Mutations in a minibinder designed against a putative bacterial sensory transduction regulator

Target, a putative sensory transduction regulator from Oceanospirillales (possibly one domain of the protein): MHDLLVPDIALVEKWLGEAGYESYICDQCSGLHISALQSSEGVLDSRLFVEPWGLMFTTELDLRTSAVLAVSADMPRLNMSFPTLKLFVNTPDEATPMLMASSSLLTTQGVTVAQFHEYFGVAMETVRQLMQECQQMQFLYLGEEPLLSAEPEEGAKHSYH

Starting minibinder, 87 residues: NPPPESAPKKRLRKLLRRLLEFAEAKAGEDNPFAEELLGDSPLGRMYRYHAANPDTSDEENRAAQRFFFSYIAENLGDAGPEFILFL

Backbone model:
Amino acid sequence: MHDLLVPDIALVEKWLGEAGYESYICDQCSGLHISALQSSEGVLDSRLFVEPWGLMFTTELDLRTSAVLAVSADMPRLNMSFPTLKLFVNTPDEATPMLMASSSLLTTQGVTVAQFHEYFGVAMETVRQLMQECQQMQFLYLGEEPLLSAEPEEGAKHSYH
Amino acid sequence: NPPPESAPKKRLRKLLRRLLEFAEAKAGEDNPFAEELLGDSPLGRMYRYHAANPDTSDEENRAAQRFFFSYIAENLGDAGPEFILFL
């Protein structure tokens, strides 16, 4: 139906489930983790936050350290190419850098379930397109290198315990 | 069902893999990284602990990550920056 609602986290979780998106809450943050993205290589975290002003969907892509300057120089083009996302590089101390992708929906005047599904469906598709582009440009820290070295994996995997 | 891996767990898993890969790539060179990782050093002991114990908490995983970056930067001379570029 077309009721306008200001959703709380329980309603957002229900709406995600109705659209077939598995989500979960962890004990370390207030957001709903999006399982499909959370389990994807190259994604550090993917969360939908319910805030007083609306919804914020944030995905953190794991960047190669060597790619930080290239991604930062390319940021204007990336934001123009993905206008429904806010994109920026975050370089935390003592960790690999990340590309942050965020999208928001204002909800204080109410939203319908159909508006939520459009918002989240577009956000998911756009993040997947961003991931594909980042993988093609070799920006992501996937933890597995191309087979350019041509070494047997058995020797490489089991040298240290 | 357990949830997908958390960010601290993913970061540590990838770092452990890259530590081993870099050590293998530098074995036999004038580069102390492989000897430190394979040997009885703080780096080697931390690596082996986490390689054997994949279910450490998120706080432990963050602490291990901080340890690896700090130790490598402070103790391995030019091998530290080389490893960072390898990442």

The site comprised target strand residues L44, D45 and D62, a helical patch at S35, Q38 and S39, and several loops. The binder's N-terminal loop lay against target Y24 and the helical patch. Its helix 1 ran past target L44, D62, T96 and Y141, and its helix 4 faced target Q28, E94 and A95. All structures and binding outcomes here were computed, and none was measured. Each mutant was made from, and compared with, the best design up to that point, called the template.

1. K14R gave a far better predicted binder. Binder K14, in helix 1, had formed a salt bridge with target D62, and had packed and hydrogen-bonded with Y141. Arginine kept the salt bridge and the Y141 packing, lost the hydrogen bonds to Y141, and added packing on D62 and T96 and a hydrogen bond to the L63 backbone. Its broad guanidinium group probably suited this site because it can serve a carboxylate and a backbone carbonyl at once. The pose also shifted, and binder L87 came to rest on target T96. This mutant became the template.

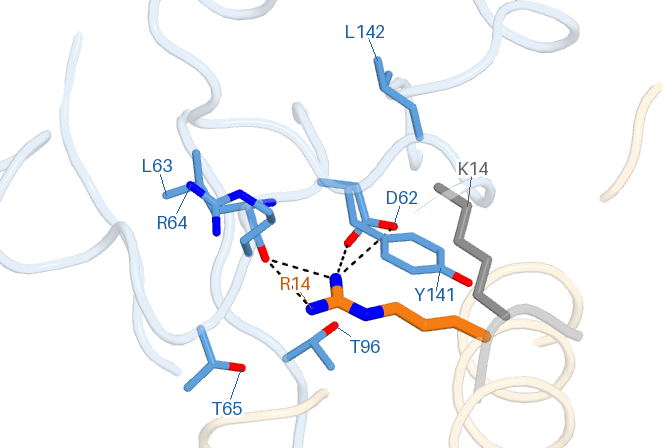
K14R near target D62, L63, T96 and Y141, with the old side chain in gray, the new one in orange and target residues in blue. Dashes in these pictures mark polar contacts in a single prediction; a bond that most other predictions lack is treated as absent in the text.

2. With A25E, predicted binding was essentially unchanged. Neither alanine nor glutamate at this helix 1 position held a steady contact with the target, so the added charge apparently had no partner. Packing between binder D58 and target Q28 disappeared without evident cost. The template was retained.

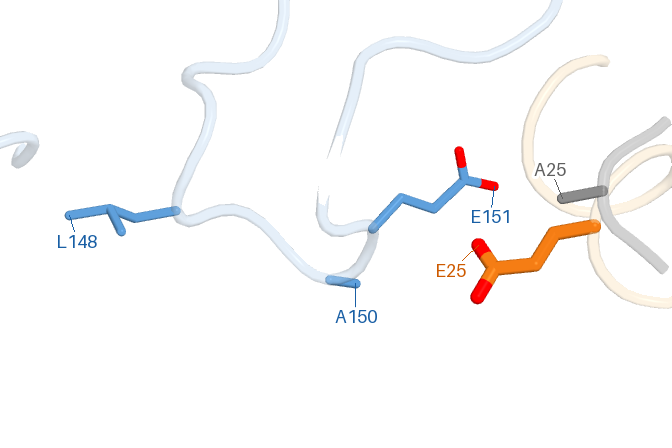
A25E, shown with target L148, A150 and E151.

3. The K10L mutant scored far below the template and was discarded. Binder K10, in helix 1, had packed on target L44 and hydrogen-bonded to the backbone of Q38, V43 and L44. With leucine, the binder could not be placed on the target with confidence. A leucine side chain offers hydrophobic surface but no hydrogen-bond donor, which suggests that the lysine amino group was an anchor.

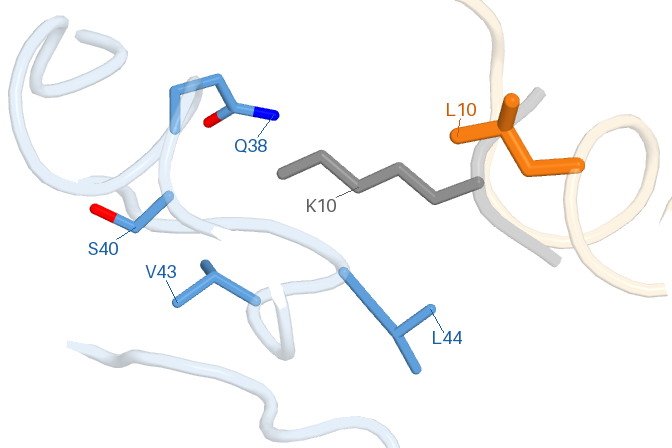
K10L beside target Q38, S40, V43 and L44.

4. Q65F left predicted binding about the same. In helix 4, binder Q65 had hydrogen-bonded to the backbone of target E94 and packed on A95, whereas phenylalanine packed on E94, A95 and T96. Binder R17 gained contact with target G143, but binder R11 lost its hydrogen bonds to T96, and binder D58 left Q28. The extra packing may simply have offset the lost polar contacts. The mutation was not kept.

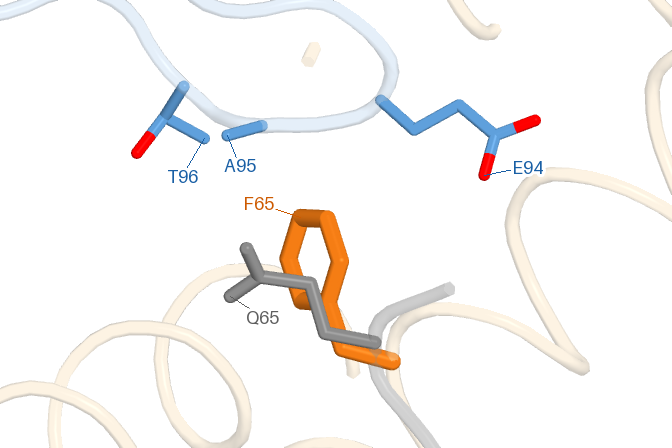
Q65F against target E94, A95 and T96.

5. K10E made the design far less likely to bind, by the model, and was rejected. The lysine's hydrogen bonds to the target backbone around Q38 and V43 again had no replacement, and no reliable pose emerged. A carboxylate cannot donate such bonds and would be repelled by carbonyl oxygens. Together with K10L, this implied a need for a positively charged donor, which neither hydrophobicity nor polarity alone could meet.

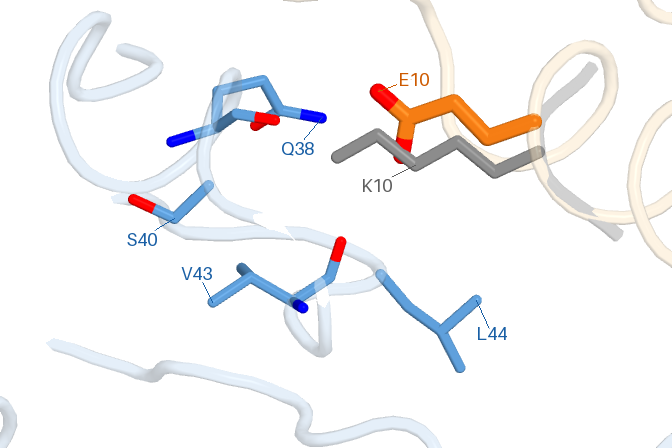
K10E laid onto the template's pose, with target Q38, S40, V43 and L44.

6. P3R, E5D and L87A together improved predicted binding. In the binder's N-terminal loop, R3 packed on target Y24 as proline had and added a hydrogen bond to the I25 backbone, while D5 preserved the main-chain hydrogen bond from E5 to target Q38. At the C terminus, A87 gave up leucine's packing on target T96, and its backbone bonded to T65. Binder R14 also gained a hydrogen bond to T65. Lost were the binder I84 backbone bond to T65, the binder Q65 bond to target E94, and the binder D58 contact with Q28. The new bonds plausibly outweighed these losses, but no single mutation could be credited. All three were carried forward in the new template.

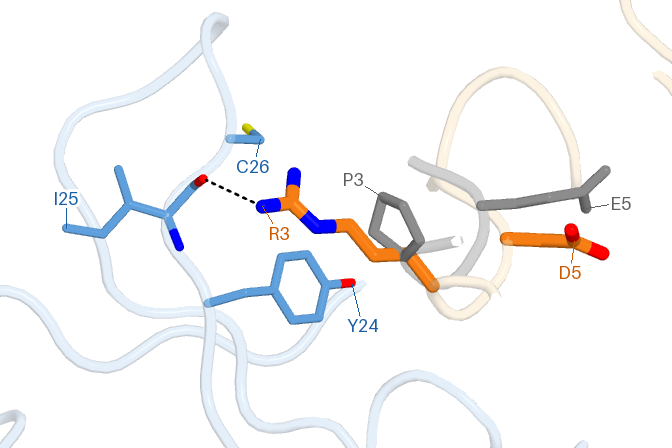
P3R and E5D, shown with target Y24, I25 and C26.

7. L85T scored level with the template and was not adopted. Binder L85, in helix 5, had only grazed target T65 and S66, and threonine made a similarly faint contact with T65. So peripheral a position seemed indifferent to a smaller, more polar side chain.

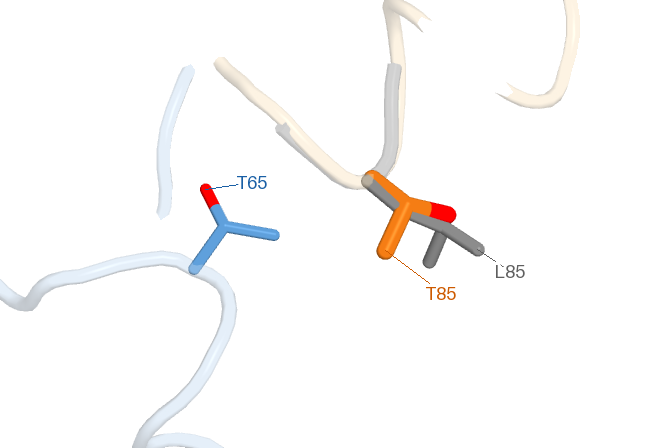
L85T near target T65.

8. R11Q made no appreciable difference to predicted binding. Binder R11, in helix 1, had packed on target L44 and hydrogen-bonded to the side chain and backbone of T96. Glutamine kept only the L44 packing, so the T96 bonds and the positive charge appeared dispensable here, in contrast to the polar contacts of neighboring K10. The template stood.

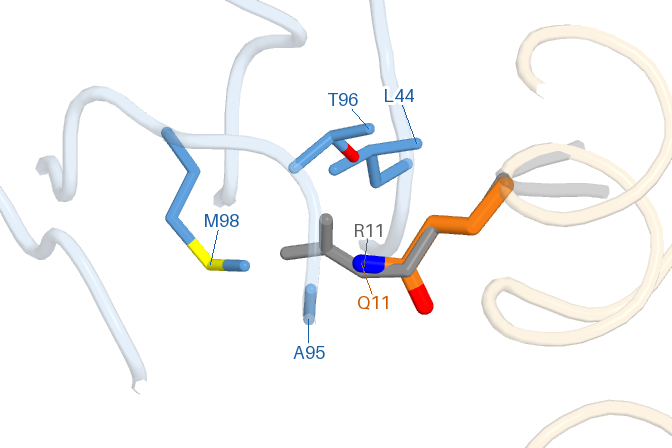
R11Q with target L44, A95, T96 and M98.

9. The E24R mutant was about as likely to bind as the template, by the model, and was set aside. Binder E24, in helix 1, had rested on Y160 near the target's C terminus, while arginine found no lasting partner. Tolerance of both the charge reversal and the lost contact suggested that this contact contributed little.

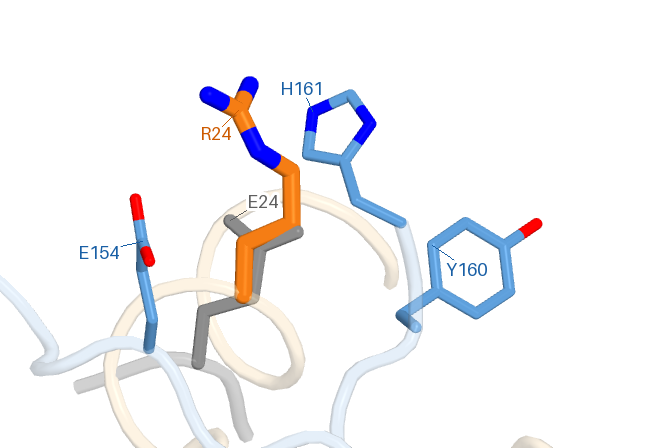
E24R near target E154, Y160 and H161.

10. Combining L20R, Q65I and R66A produced a far poorer predicted binder, which was not kept. In helix 1, binder L20 had no steady target contact, and R20 merely brushed target L147. In helix 4, binder Q65 had packed on target A95, but I65 only skimmed D93, and A66 lost the arginine's faint contact with E94. The pose shifted. Helix 4 may have lost its seat on this target loop, although this mutant alone could not show which mutation was responsible.

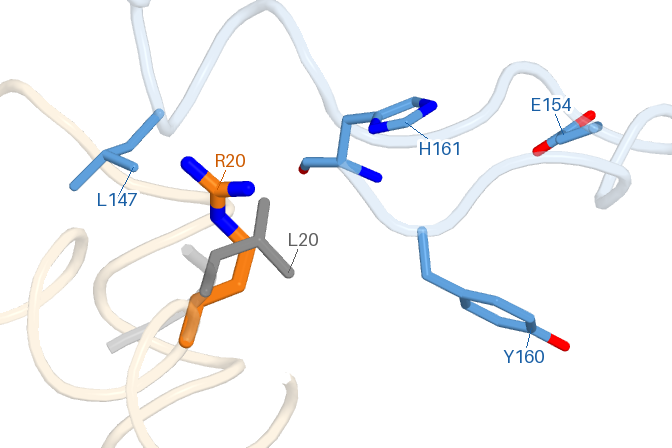
L20R, one of the three mutations, with target L147, E154, Y160 and H161.

11. L20R by itself left predicted binding roughly unchanged. Neither residue engaged the target steadily, and a shift in pose carried no evident penalty. The preceding loss therefore probably involved Q65I, R66A or an interaction among the mutations. The template remained in place.

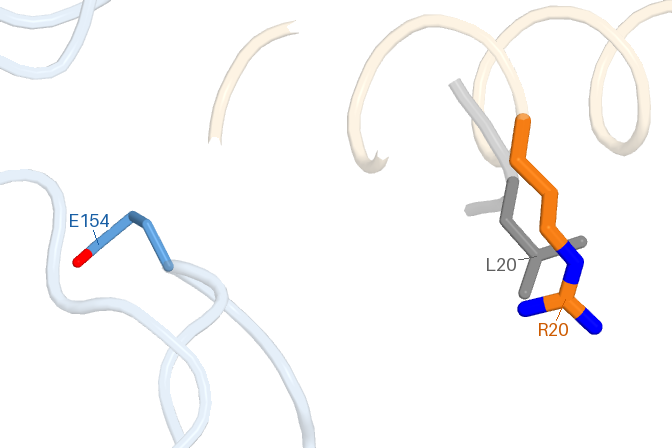
L20R, shown with target E154.

12. The mutant carrying R3A, P4L and A87S was far inferior by the score and was dropped. A3 lost the arginine's contacts with target Y24 and I25. Binder P4 had nestled among target Y24, S35, Q38 and S39, but leucine reached only S35. S87 packed and hydrogen-bonded with target S66, replacing the backbone bond to T65. The pose shifted, and the binder lost its D5 bond to Q38, A7 packing on L44 and R11 bond to the T96 backbone. It gained a salt bridge from R11 to target E60 and packing of L16 and A51 on target L147. Release of the N-terminal loop was a likely cause of the decline, though no mutation was isolated.

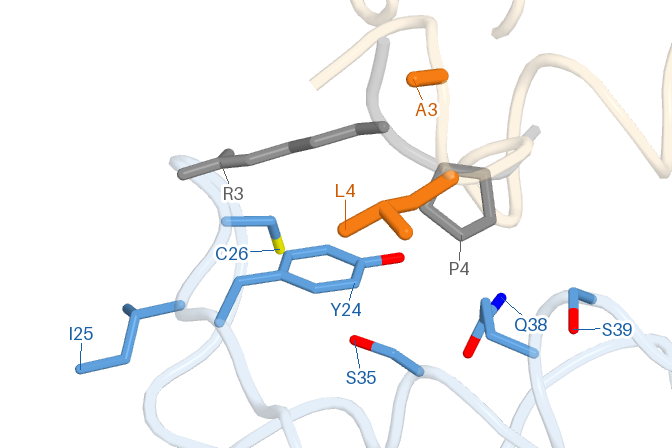
P4L and R3A with target Y24, I25, S35, Q38 and S39.

13. For R17K, the predicted outcome matched the template closely. Binder R17, in helix 1, had packed on target E144, and lysine instead hydrogen-bonded to the G143 backbone. Either long, basic side chain seemed acceptable beside this acidic loop. Arginine was retained.

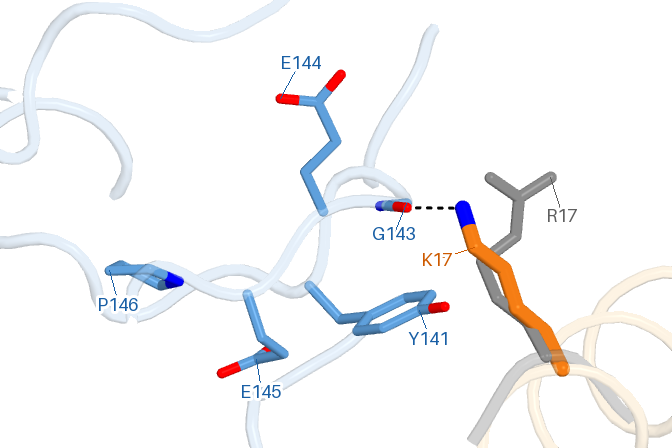
R17K near target Y141, G143, E144 and E145.

14. With R3A, R14K and A27S, predicted binding was greatly reduced. A3 again lost target Y24 and I25, and S27, in a binder loop, lost the alanine's packing on target K157. K14 kept the D62 salt bridge and Y141 packing, but not the arginine's hydrogen bonds to L63 and T65 or its packing on D62 and T96. The pose shifted, binder L16 met target L147, and the bonds from binder R11 to T96 and from A87 to T65 were lost. The result agreed with the preference for arginine in mutant 1, but the other mutations may have contributed. None was carried forward.

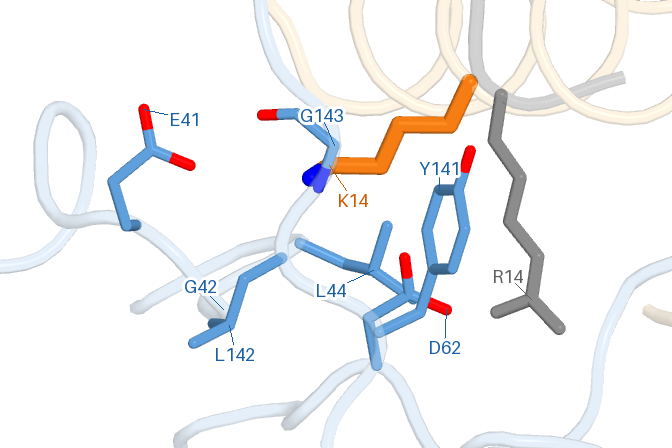
R14K, one of the three mutations, with target L44, D62, Y141 and G143.

15. R3W, E21P and E24K together scored far below the template, which was kept. Binder R3 had contacted target Y24 and I25, binder E24 had touched Y160, and E21 had no steady partner. The mutant's pose was too uncertain to interpret. Proline may have disrupted helix 1, and tryptophan may have fitted poorly beside Y24, but these effects were not separated. E24K seemed a less likely cause, since E24R had been tolerated.

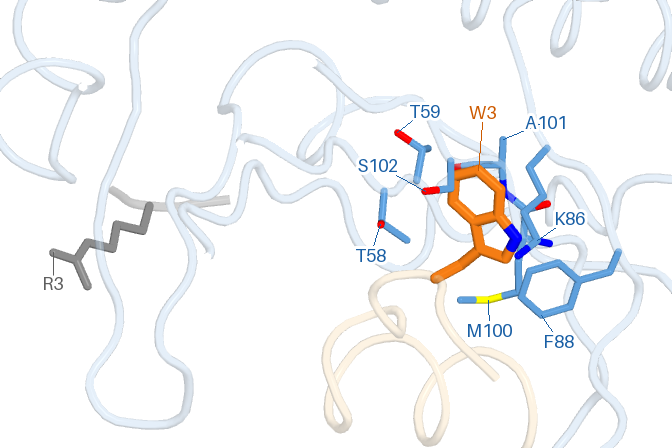
R3W laid onto the template's pose, with target T58, K86, F88 and M100.

16. R62K was neither a better nor a poorer predicted binder. Binder R62, in helix 4, made only marginal contact with target Q28 in this template, and lysine made no steady contact. There was apparently little to lose, and the template was unchanged.

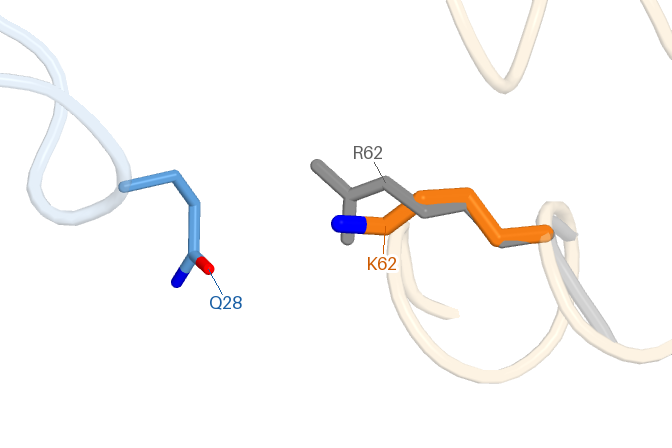
R62K near target Q28.

17. The P4T, E21K and L85Y mutant was much less likely to bind, by the model, and was discarded. It yielded no dependable pose. Of the replaced binder residues, E21 had no steady target contact and L85 lay only lightly against T65 and S66, whereas P4 had packed on Y24, S35, Q38 and S39. Loss of the compact, rigid proline was thus a plausible explanation, although the added lysine or bulky tyrosine could not be excluded.

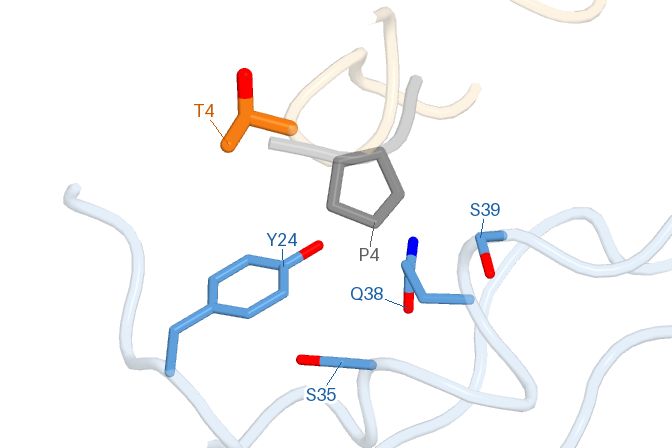
P4T among target Y24, S35, Q38 and S39.

18. L20A left predicted binding about where it was and was not adopted. Alanine, like leucine and arginine at this helix 1 position, held no steady target contact. Side-chain size here appeared to matter little.

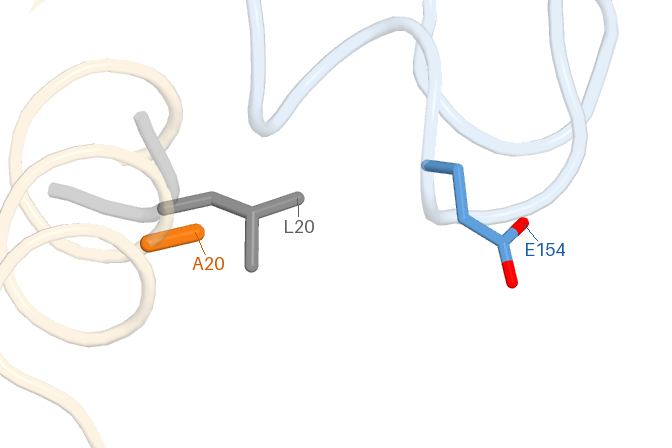
L20A, shown with target E154.

The best design was mutant 6, which carried P3R, E5D, K14R and L87A. It was a far better predicted binder than the starting design, and its interface was modelled with confidence.

Final sequence: NPRPDSAPKKRLRRLLRRLLEFAEAKAGEDNPFAEELLGDSPLGRMYRYHAANPDTSDEENRAAQRFFFSYIAENLGDAGPEFILFA

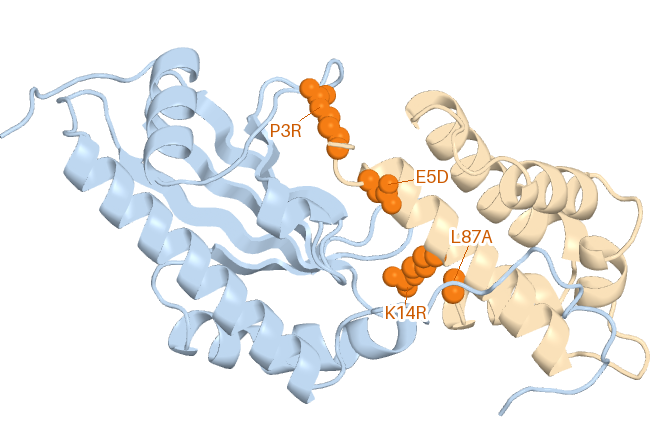
The final complex, with the target in pale blue, the binder in pale orange and side chains that differ from the start as orange spheres.

Overall, the predictions favored two basic anchors on binder helix 1. Position 10 called for lysine, donating hydrogen bonds to the target backbone at Q38 and V43 and packing on L44. Position 14 favored arginine over lysine, pairing with target D62 while reaching L63, T65, T96 and Y141. With less certainty, because they were changed only in combinations, the predictions favored binder R3 against target Y24 and I25, P4 in the Y24 and S35–S39 patch, and a small residue, alanine, at position 87 with its backbone bonded to target T65. Helix 4 rested on the target E94–T96 loop through F69, which was never varied, and position 65, which accepted glutamine or phenylalanine.

Binder positions 11, 17, 20, 24, 25, 62 and 85 tolerated the single mutations tried but gained nothing from them. The clearest changes to avoid, by the model, were leucine or glutamate at position 10 and a return to lysine at position 14. Combinations that removed R3 or P4, put proline into helix 1, or paired Q65I with R66A were also disfavored.